Side-chain preferences of a nanobody interface with a DUF465 protein

A helical surface that mixes hydrocarbon with charge poses a double problem: a binder must cover the nonpolar side chains without stranding the charged ones away from water. The target here, a DUF465 domain-containing protein from Bradyrhizobium, presented such a surface. Nothing was tested at the bench, and all structures and effects on binding were computational predictions.

Target sequence: MTPKFEAEVAQLAREIKARRRYIDDQGALIDVLERDGHDVLEQRNALAKERSDLAVRIARHFRLLEQIASDDLPVRG

Starting nanobody, numbered sequentially along the chain: EVQLVESGGGVVQPGGSLRLSCAASGSISSINFMAWYRQAPGKQRELVALIYDEGSSASADSVKGRFTISRVNAKDTVYLQMNSLRPEDTALYYCYMFQIRGGVNHEYWGQGTLVTVSS

Folding the sequences together gives this model.
């Protein structure tokens, strides 16, 4: 894995983790607000967009990881 | 230093099932993801499935609906449940881990476990 490629793989891993945490936290907050009688339609729509954006990032990460060719075989285990 | 050990490979008939396991020797407390790759004789290695430490996962179109990747963080173990196996799934299956620890990237490969699907 080249340094640039490795850096991009690492950056996406950081972003996916951070976005998942944000989505979980926002989902819990939205559930509390709805239970308390607030209208959360806008907040649920924004959260759905965040979930869609996360899926796009995971797909990009998968495509990058597909580029690990057979010539990157394990050194040892 | 992390070592990955795969197990669960074997010989099965088409339509059969196998579960591969990958155990990591060491504590995994940082940003990481784990994956399964496979390589059939004379072919390029291909990504089969991946899973993040928070549980999100993805798989190759060629195995979608048949293979499921899962993870138990407390055991530092990843599984690949392989159902409806086909002859083209015959390959050496490798466990992979990517770990960011102390701001430094680490990657680890297992030795591989052989899956043979024969009619």
């Amino acid at each position: 894995m080249t340094p640039k490629f490795e850096a991009e793989v690492a950056q996406l891993a950081r972003e996916i983790k951070a976005r998942r945490r944000y989505i979980d936290d926002q989902g819990a907050l939205i559930d509390v607000l709805e239970r308390d009688g607030h209208d959360v339609l806008e907040q649920r729509n924004a959260l759905a967009k965040e979930r869609s954006d996360l899926a796009v990032r995971i797909a990009r990460h998968f495509r990058l990881l597909e580029q690990i060719a057979s010539d990157d075989l394990p050194v040892r285990g | 230093e992390v070592q990955l050990v795969e197990s669960g490979g074997g010989v099965v008939q088409p339509g059969g099932s196998l579960r591969l396991s990958c155990a990591a020797s060491g504590s995994i407390s940082s940003i990481n993801f784990m994956a399964w790759y496979r390589q059939a004789p004379g072919k390029q290695r291909e990504l089969v499935a991946l899973i993040y430490d928070e549980g999100s996962s993805a798989s190759a179109d060629s195995v979608k609906g048949r293979f499921t990747i899962s993870r138990v963080n407390a055991k530092d173990t990843v599984y690949l449940q392989m159902n409806s196996l086909r002859p083209e799934d015959t390959a050496l299956y490798y466990c992979y881990m990517f770990q960011i620890r102390g701001g430094v990237n680490h990657e680890y490969w297992g030795q591989g476990t052989l899956v043979t699907v024969s009619s």

At the outset, the binder's CDR1 and CDR3 lay along the target helix bearing E6, V9, A13 and K17, while CDR2 and the framework met the helix bearing I58, H61, F62 and L65. Each design was compared with its parent, the best sequence up to that point. Substitutions always refer to the binder.

1. The interface after I31L+F33L was predicted to be more stable, and this design became the parent. In CDR1, L31 kept isoleucine's contacts with target A13, R14 and K17, and the backbone of binder S30 gained a hydrogen bond to K17. The smaller L33 retained target L65 but gave up V9, A13 and H61. The new hydrogen bond may have outweighed that loss.

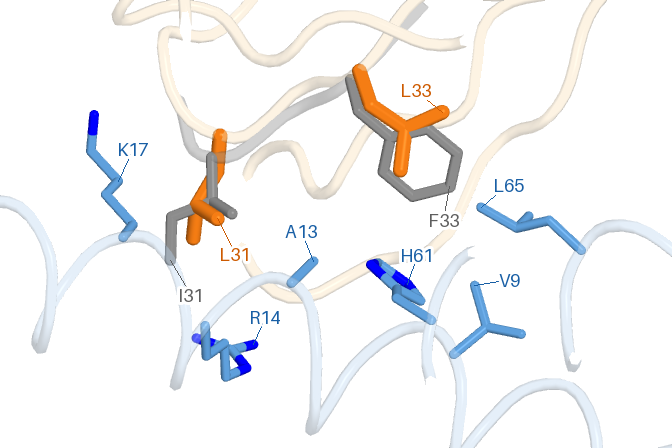
I31L and F33L beside target V9, A13, R14, K17, H61 and L65, with old side chains gray, new ones orange and target residues blue. In every panel, a dashed line is a polar contact in that particular model; only those that persist from model to model count as bonds in the text.

2. The binder bearing F98W was predicted to engage the target far less tightly than the parent. This CDR3 ring kept target V9 and A10 and exchanged M1 for A13, while binder I100 lost target R14. The bulkier indole may have displaced the loop, although new contacts elsewhere left the size of the penalty unexplained.

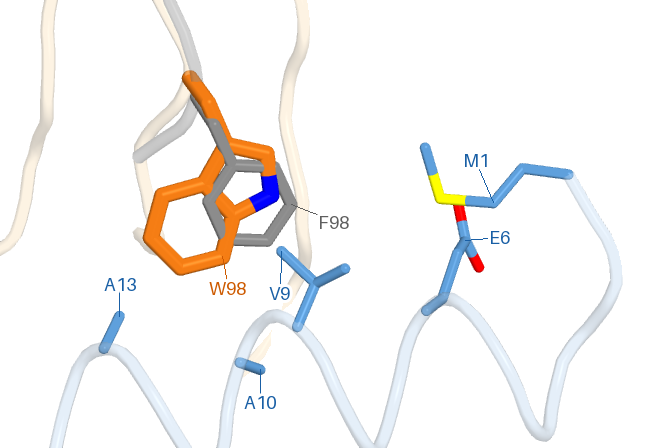
F98W beside target M1, V9, A10 and A13.

3. Checked in silico, S30G+L31Q looked like a downgrade. G30 lost the backbone hydrogen bond to target K17, perhaps through greater flexibility. Q31 hydrogen-bonded to the backbone of target A13, but both it and binder I100 lost contact with R14, whose aliphatic stem may prefer a nonpolar neighbor.

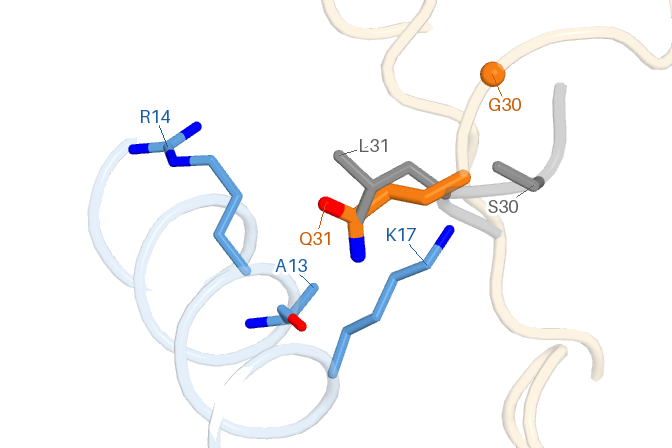
S30G and L31Q beside target A13, R14 and K17.

4. Following L50F+N105H, the modelled complex was far less stable. In the parent, L50 of CDR2 touched target F62 and N105 of CDR3 hydrogen-bonded to target E6. The variant could not be placed reliably on the target, so neither enlarged side chain could be singled out.

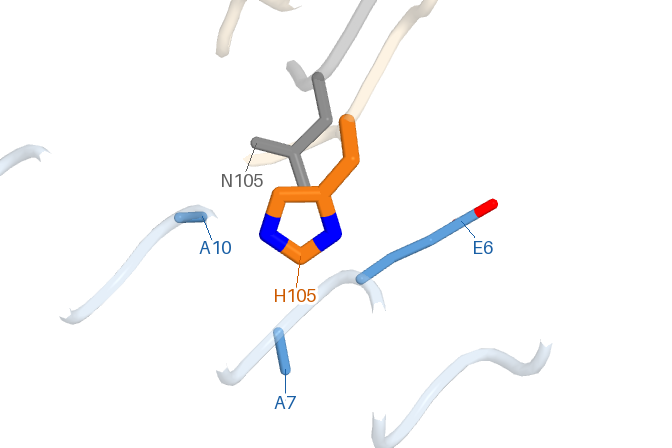
N105H beside target E6, A7 and A10.

5. The interface after L33F+S56T+A58K+E107Q was computed to be more stable, and all four substitutions were carried forward. The restored F33 again bridged both target helices through V9, A13, H61 and L65. Binder K58 reached target I58 and A59 as well as F62, presumably with its methylene chain. Q107 settled against target M1, whereas T56, like serine, only grazed R20 and I58. Broader packing was a plausible cause, though no substitution was isolated.

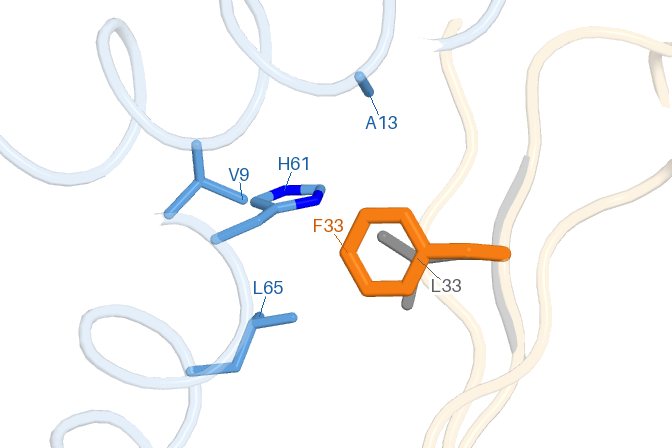
L33F beside target V9, A13, H61 and L65.

6. The binder bearing L31I+L50D+Y52F+K58P was expected to engage the target far less tightly than the parent. No trustworthy binding geometry emerged. In the parent's arrangement, D50 would have put a charge against target F62 and L65, F52 would have lacked the hydroxyl for bonding to target H61, and P58 might have distorted CDR2.

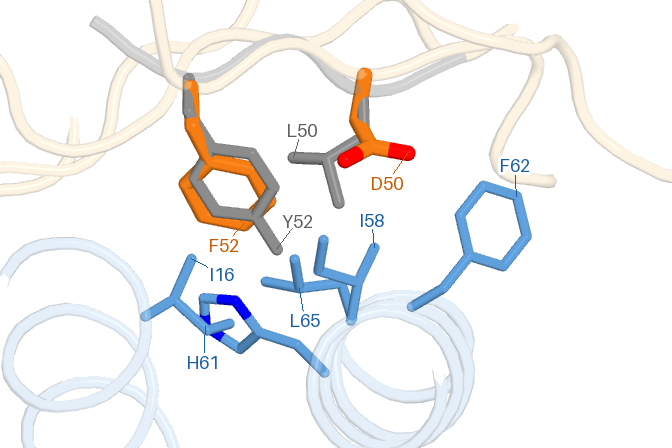
Y52F and L50D, laid onto the earlier design's pose, beside target I16, I58, H61, F62 and L65.

7. On computational assessment, Y52I+T56N+F98M+I100S was a severe downgrade. I52 lost the hydrogen bond to target H61 and the packing on target I58, shifting toward A13 and K17. S100 scarcely reached target A10 and R14, which isoleucine had covered. M98 kept phenylalanine's partners and N56 gained packing on target I16, R20 and I58, making positions 52 and 100 the likelier causes.

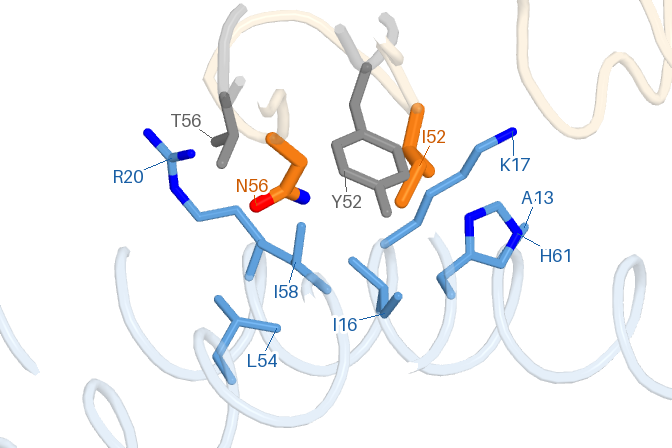
Y52I and T56N beside target A13, I16, K17, R20, I58 and H61.

8. Following F33E+T56Y, the predicted complex was much less stable. E33 hydrogen-bonded to target H61 but abandoned V9, A13 and L65, and one hydrogen bond probably could not repay placing a carboxylate in such nonpolar surroundings. Y56 packed on target I58, but binder K58 lost that contact and N105 lost its hydrogen bond to target E6.

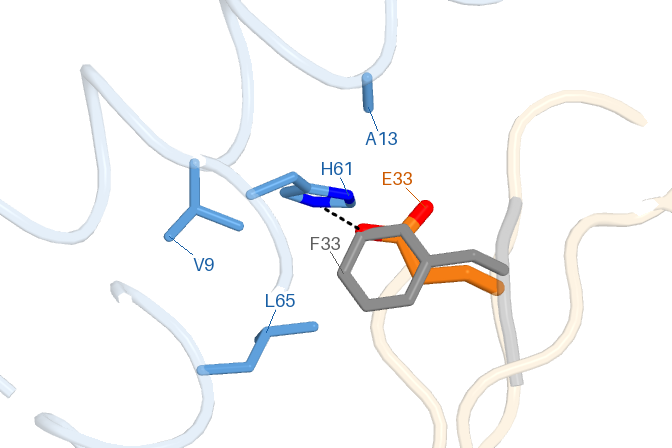
F33E beside target V9, A13, H61 and L65.

9. The interface after T56D was predicted to be more stable, and this design became the parent. Where threonine had only brushed target R20 and I58, aspartate formed a salt bridge with the former and packed on the latter. As the sole substitution, it pointed to the value of pairing that arginine with an acid.

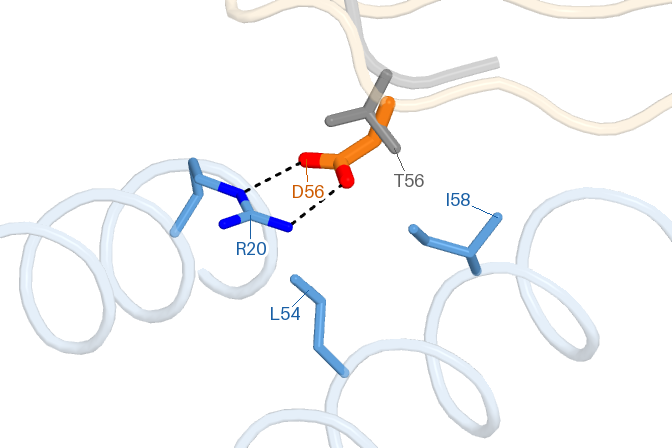
T56D beside target R20, L54 and I58.

10. The binder bearing Y52F+S59M was modelled as engaging the target less tightly than the parent. F52 preserved the packing on target I16, I58 and H61 but could not hydrogen-bond to H61. Because M59, like serine, hardly met target F62, the missing hydroxyl was the more probable cause.

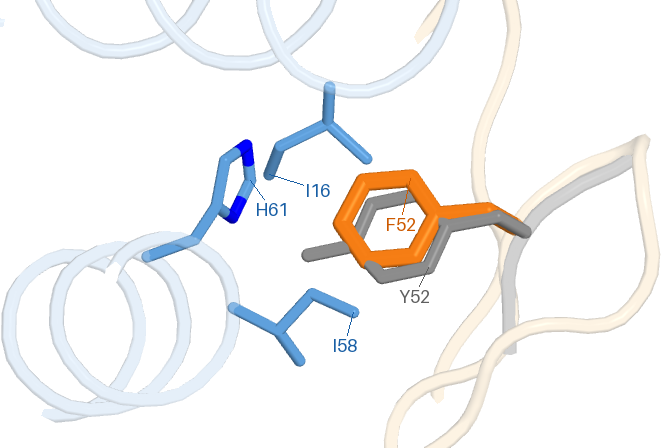
Y52F beside target I16, I58 and H61.

11. In silico, L31F+F33M+L50P+F98W looked like a major downgrade. F31 made no lasting contact, and M33 kept only target L65. Target K17 lost both its hydrogen bond to binder S30 and its salt bridge to binder E54. P50 retained leucine's partners and W98 added target M1 and I68, evidently without making up for the losses.

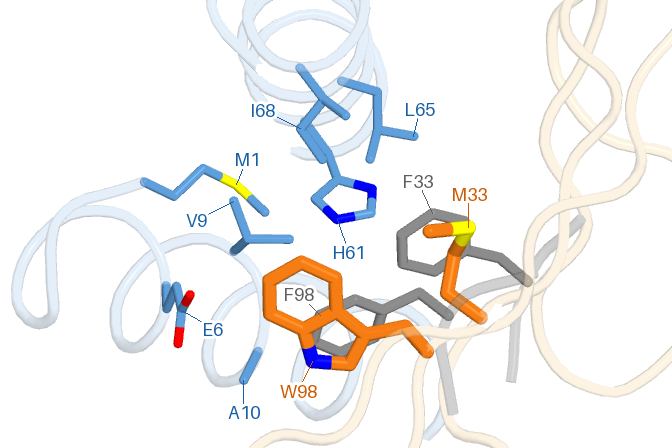
F98W and F33M beside target M1, E6, V9, A10, H61, L65 and I68.

12. Following S30P, the computed complex was about equally stable, and the parent was retained. Proline preserved the backbone hydrogen bond to target K17, suggesting that main-chain geometry mattered here and the serine hydroxyl did not.

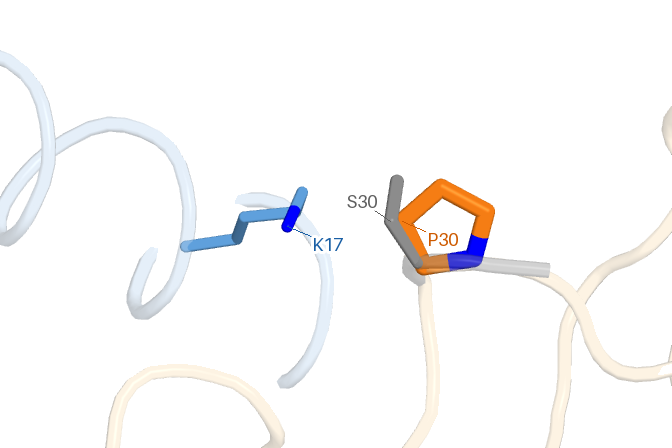
S30P beside target K17.

13. The interface after D56L+K58A was predicted to be less stable. L56 packed on target R20 and I58 but could form no salt bridge, and binder A58 reached only target F62. Binder E54 also lost its salt bridge to target K17. New backbone hydrogen bonds to K17 and R20 apparently did not compensate.

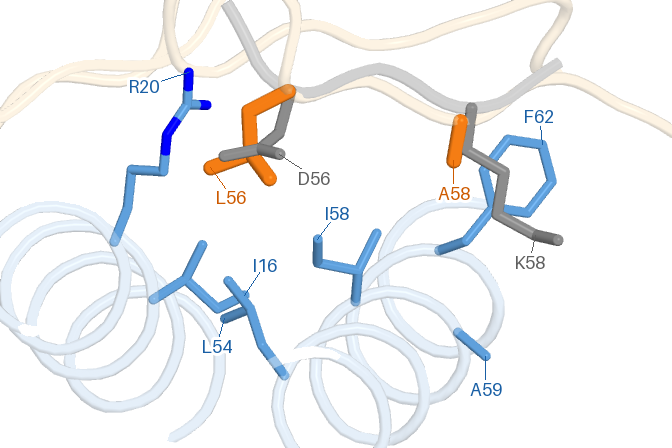
D56L and K58A beside target R20, I58, A59 and F62.

14. The binder bearing S30G+D56L+S57T+K58R was expected to engage the target less tightly than the parent. R58 reproduced lysine's packing on target I58, A59 and F62, and position 57 remained out of steady contact. The cost more plausibly came from G30 losing the hydrogen bond to target K17 and L56 losing the salt bridge to R20.

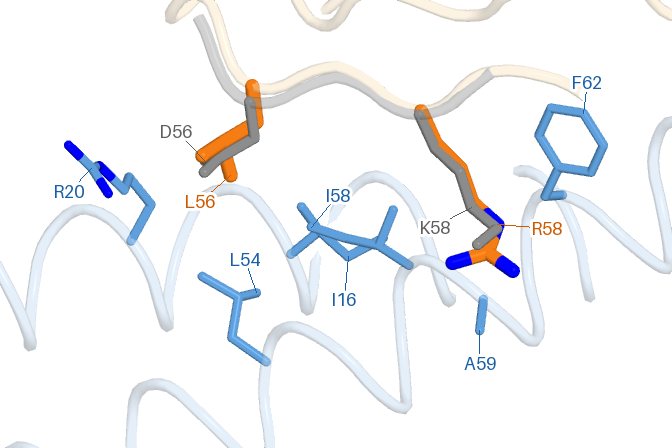
K58R and D56L beside target R20, I58, A59 and F62.

15. Evaluated computationally, L31Y+F33V appeared to be a downgrade. Y31 kept target A13 and K17 but lost R14, and V33 seemed too short to span the helices, only skimming target A13 and H61. Target K17 also lost its bonds to binder S30 and D53.

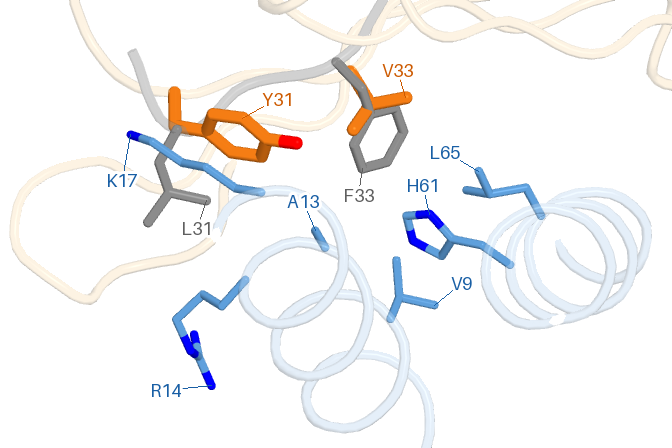
L31Y and F33V beside target V9, A13, R14, K17, H61 and L65.

16. Following L50F+I100F, the modelled complex was far less stable. F50 added target I58 and H61 to F62 and L65, but F100 left target A10 and only grazed R14. Binder L31 and E54 lost their interactions with target K17, and F98 its contact with target E6. The larger rings may have wedged the binder away from that helix.

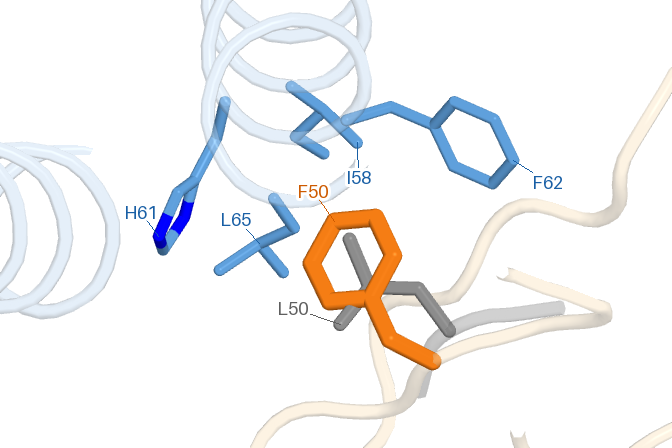
L50F beside target I58, H61, F62 and L65.

The best sequence overall was design 9, which differed from the start by I31L+S56D+A58K+E107Q. It was predicted to bind far better than the starting nanobody, with a confidently modelled interface.

Final sequence: EVQLVESGGGVVQPGGSLRLSCAASGSISSLNFMAWYRQAPGKQRELVALIYDEGDSKSADSVKGRFTISRVNAKDTVYLQMNSLRPEDTALYYCYMFQIRGGVNHQYWGQGTLVTVSS

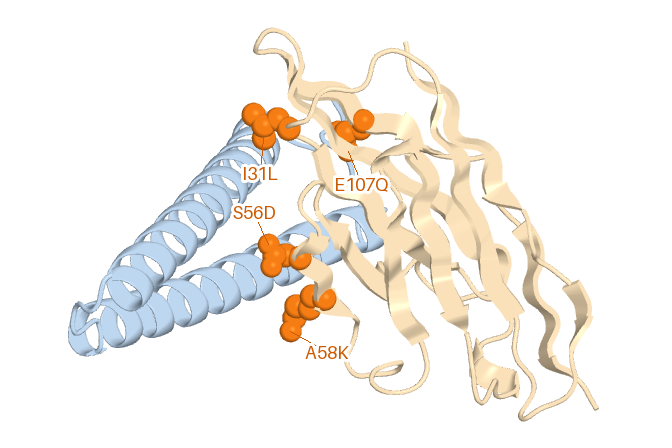
The final complex, with the target pale blue, the binder pale orange and side chains that differ from the start as orange spheres.

Taken together, the predictions favored a closely fitted nonpolar center with specific polar partners around it. At the center, binder F33 spanned target V9, A13, H61 and L65, L50 covered F62 and L65, and Y52 supplied both a ring and a hydrogen bond for H61. Along the other helix, the preferred designs had aliphatic side chains at binder positions 31 and 100 against target R14, phenylalanine at 98 over V9 and A10, and N105 bonded to E6. A long side chain at binder position 58 reached target I58, A59 and F62. Framework residues Y37, R45, L47 and W109, which were never varied, covered the target from F62 to A69.

The target's basic edge favored acids: binder D53 and E54 for K17 and, most clearly, D56 for R20. Serine or proline at position 30 maintained the backbone bond to K17. The predictions argued against tryptophan at 98 and, with less certainty because the substitutions came in groups, against glycine at 30, aromatic rings at 31, 50 or 100, a charged or short residue at 33, and loss of the hydroxyl at 52 or the acid at 56.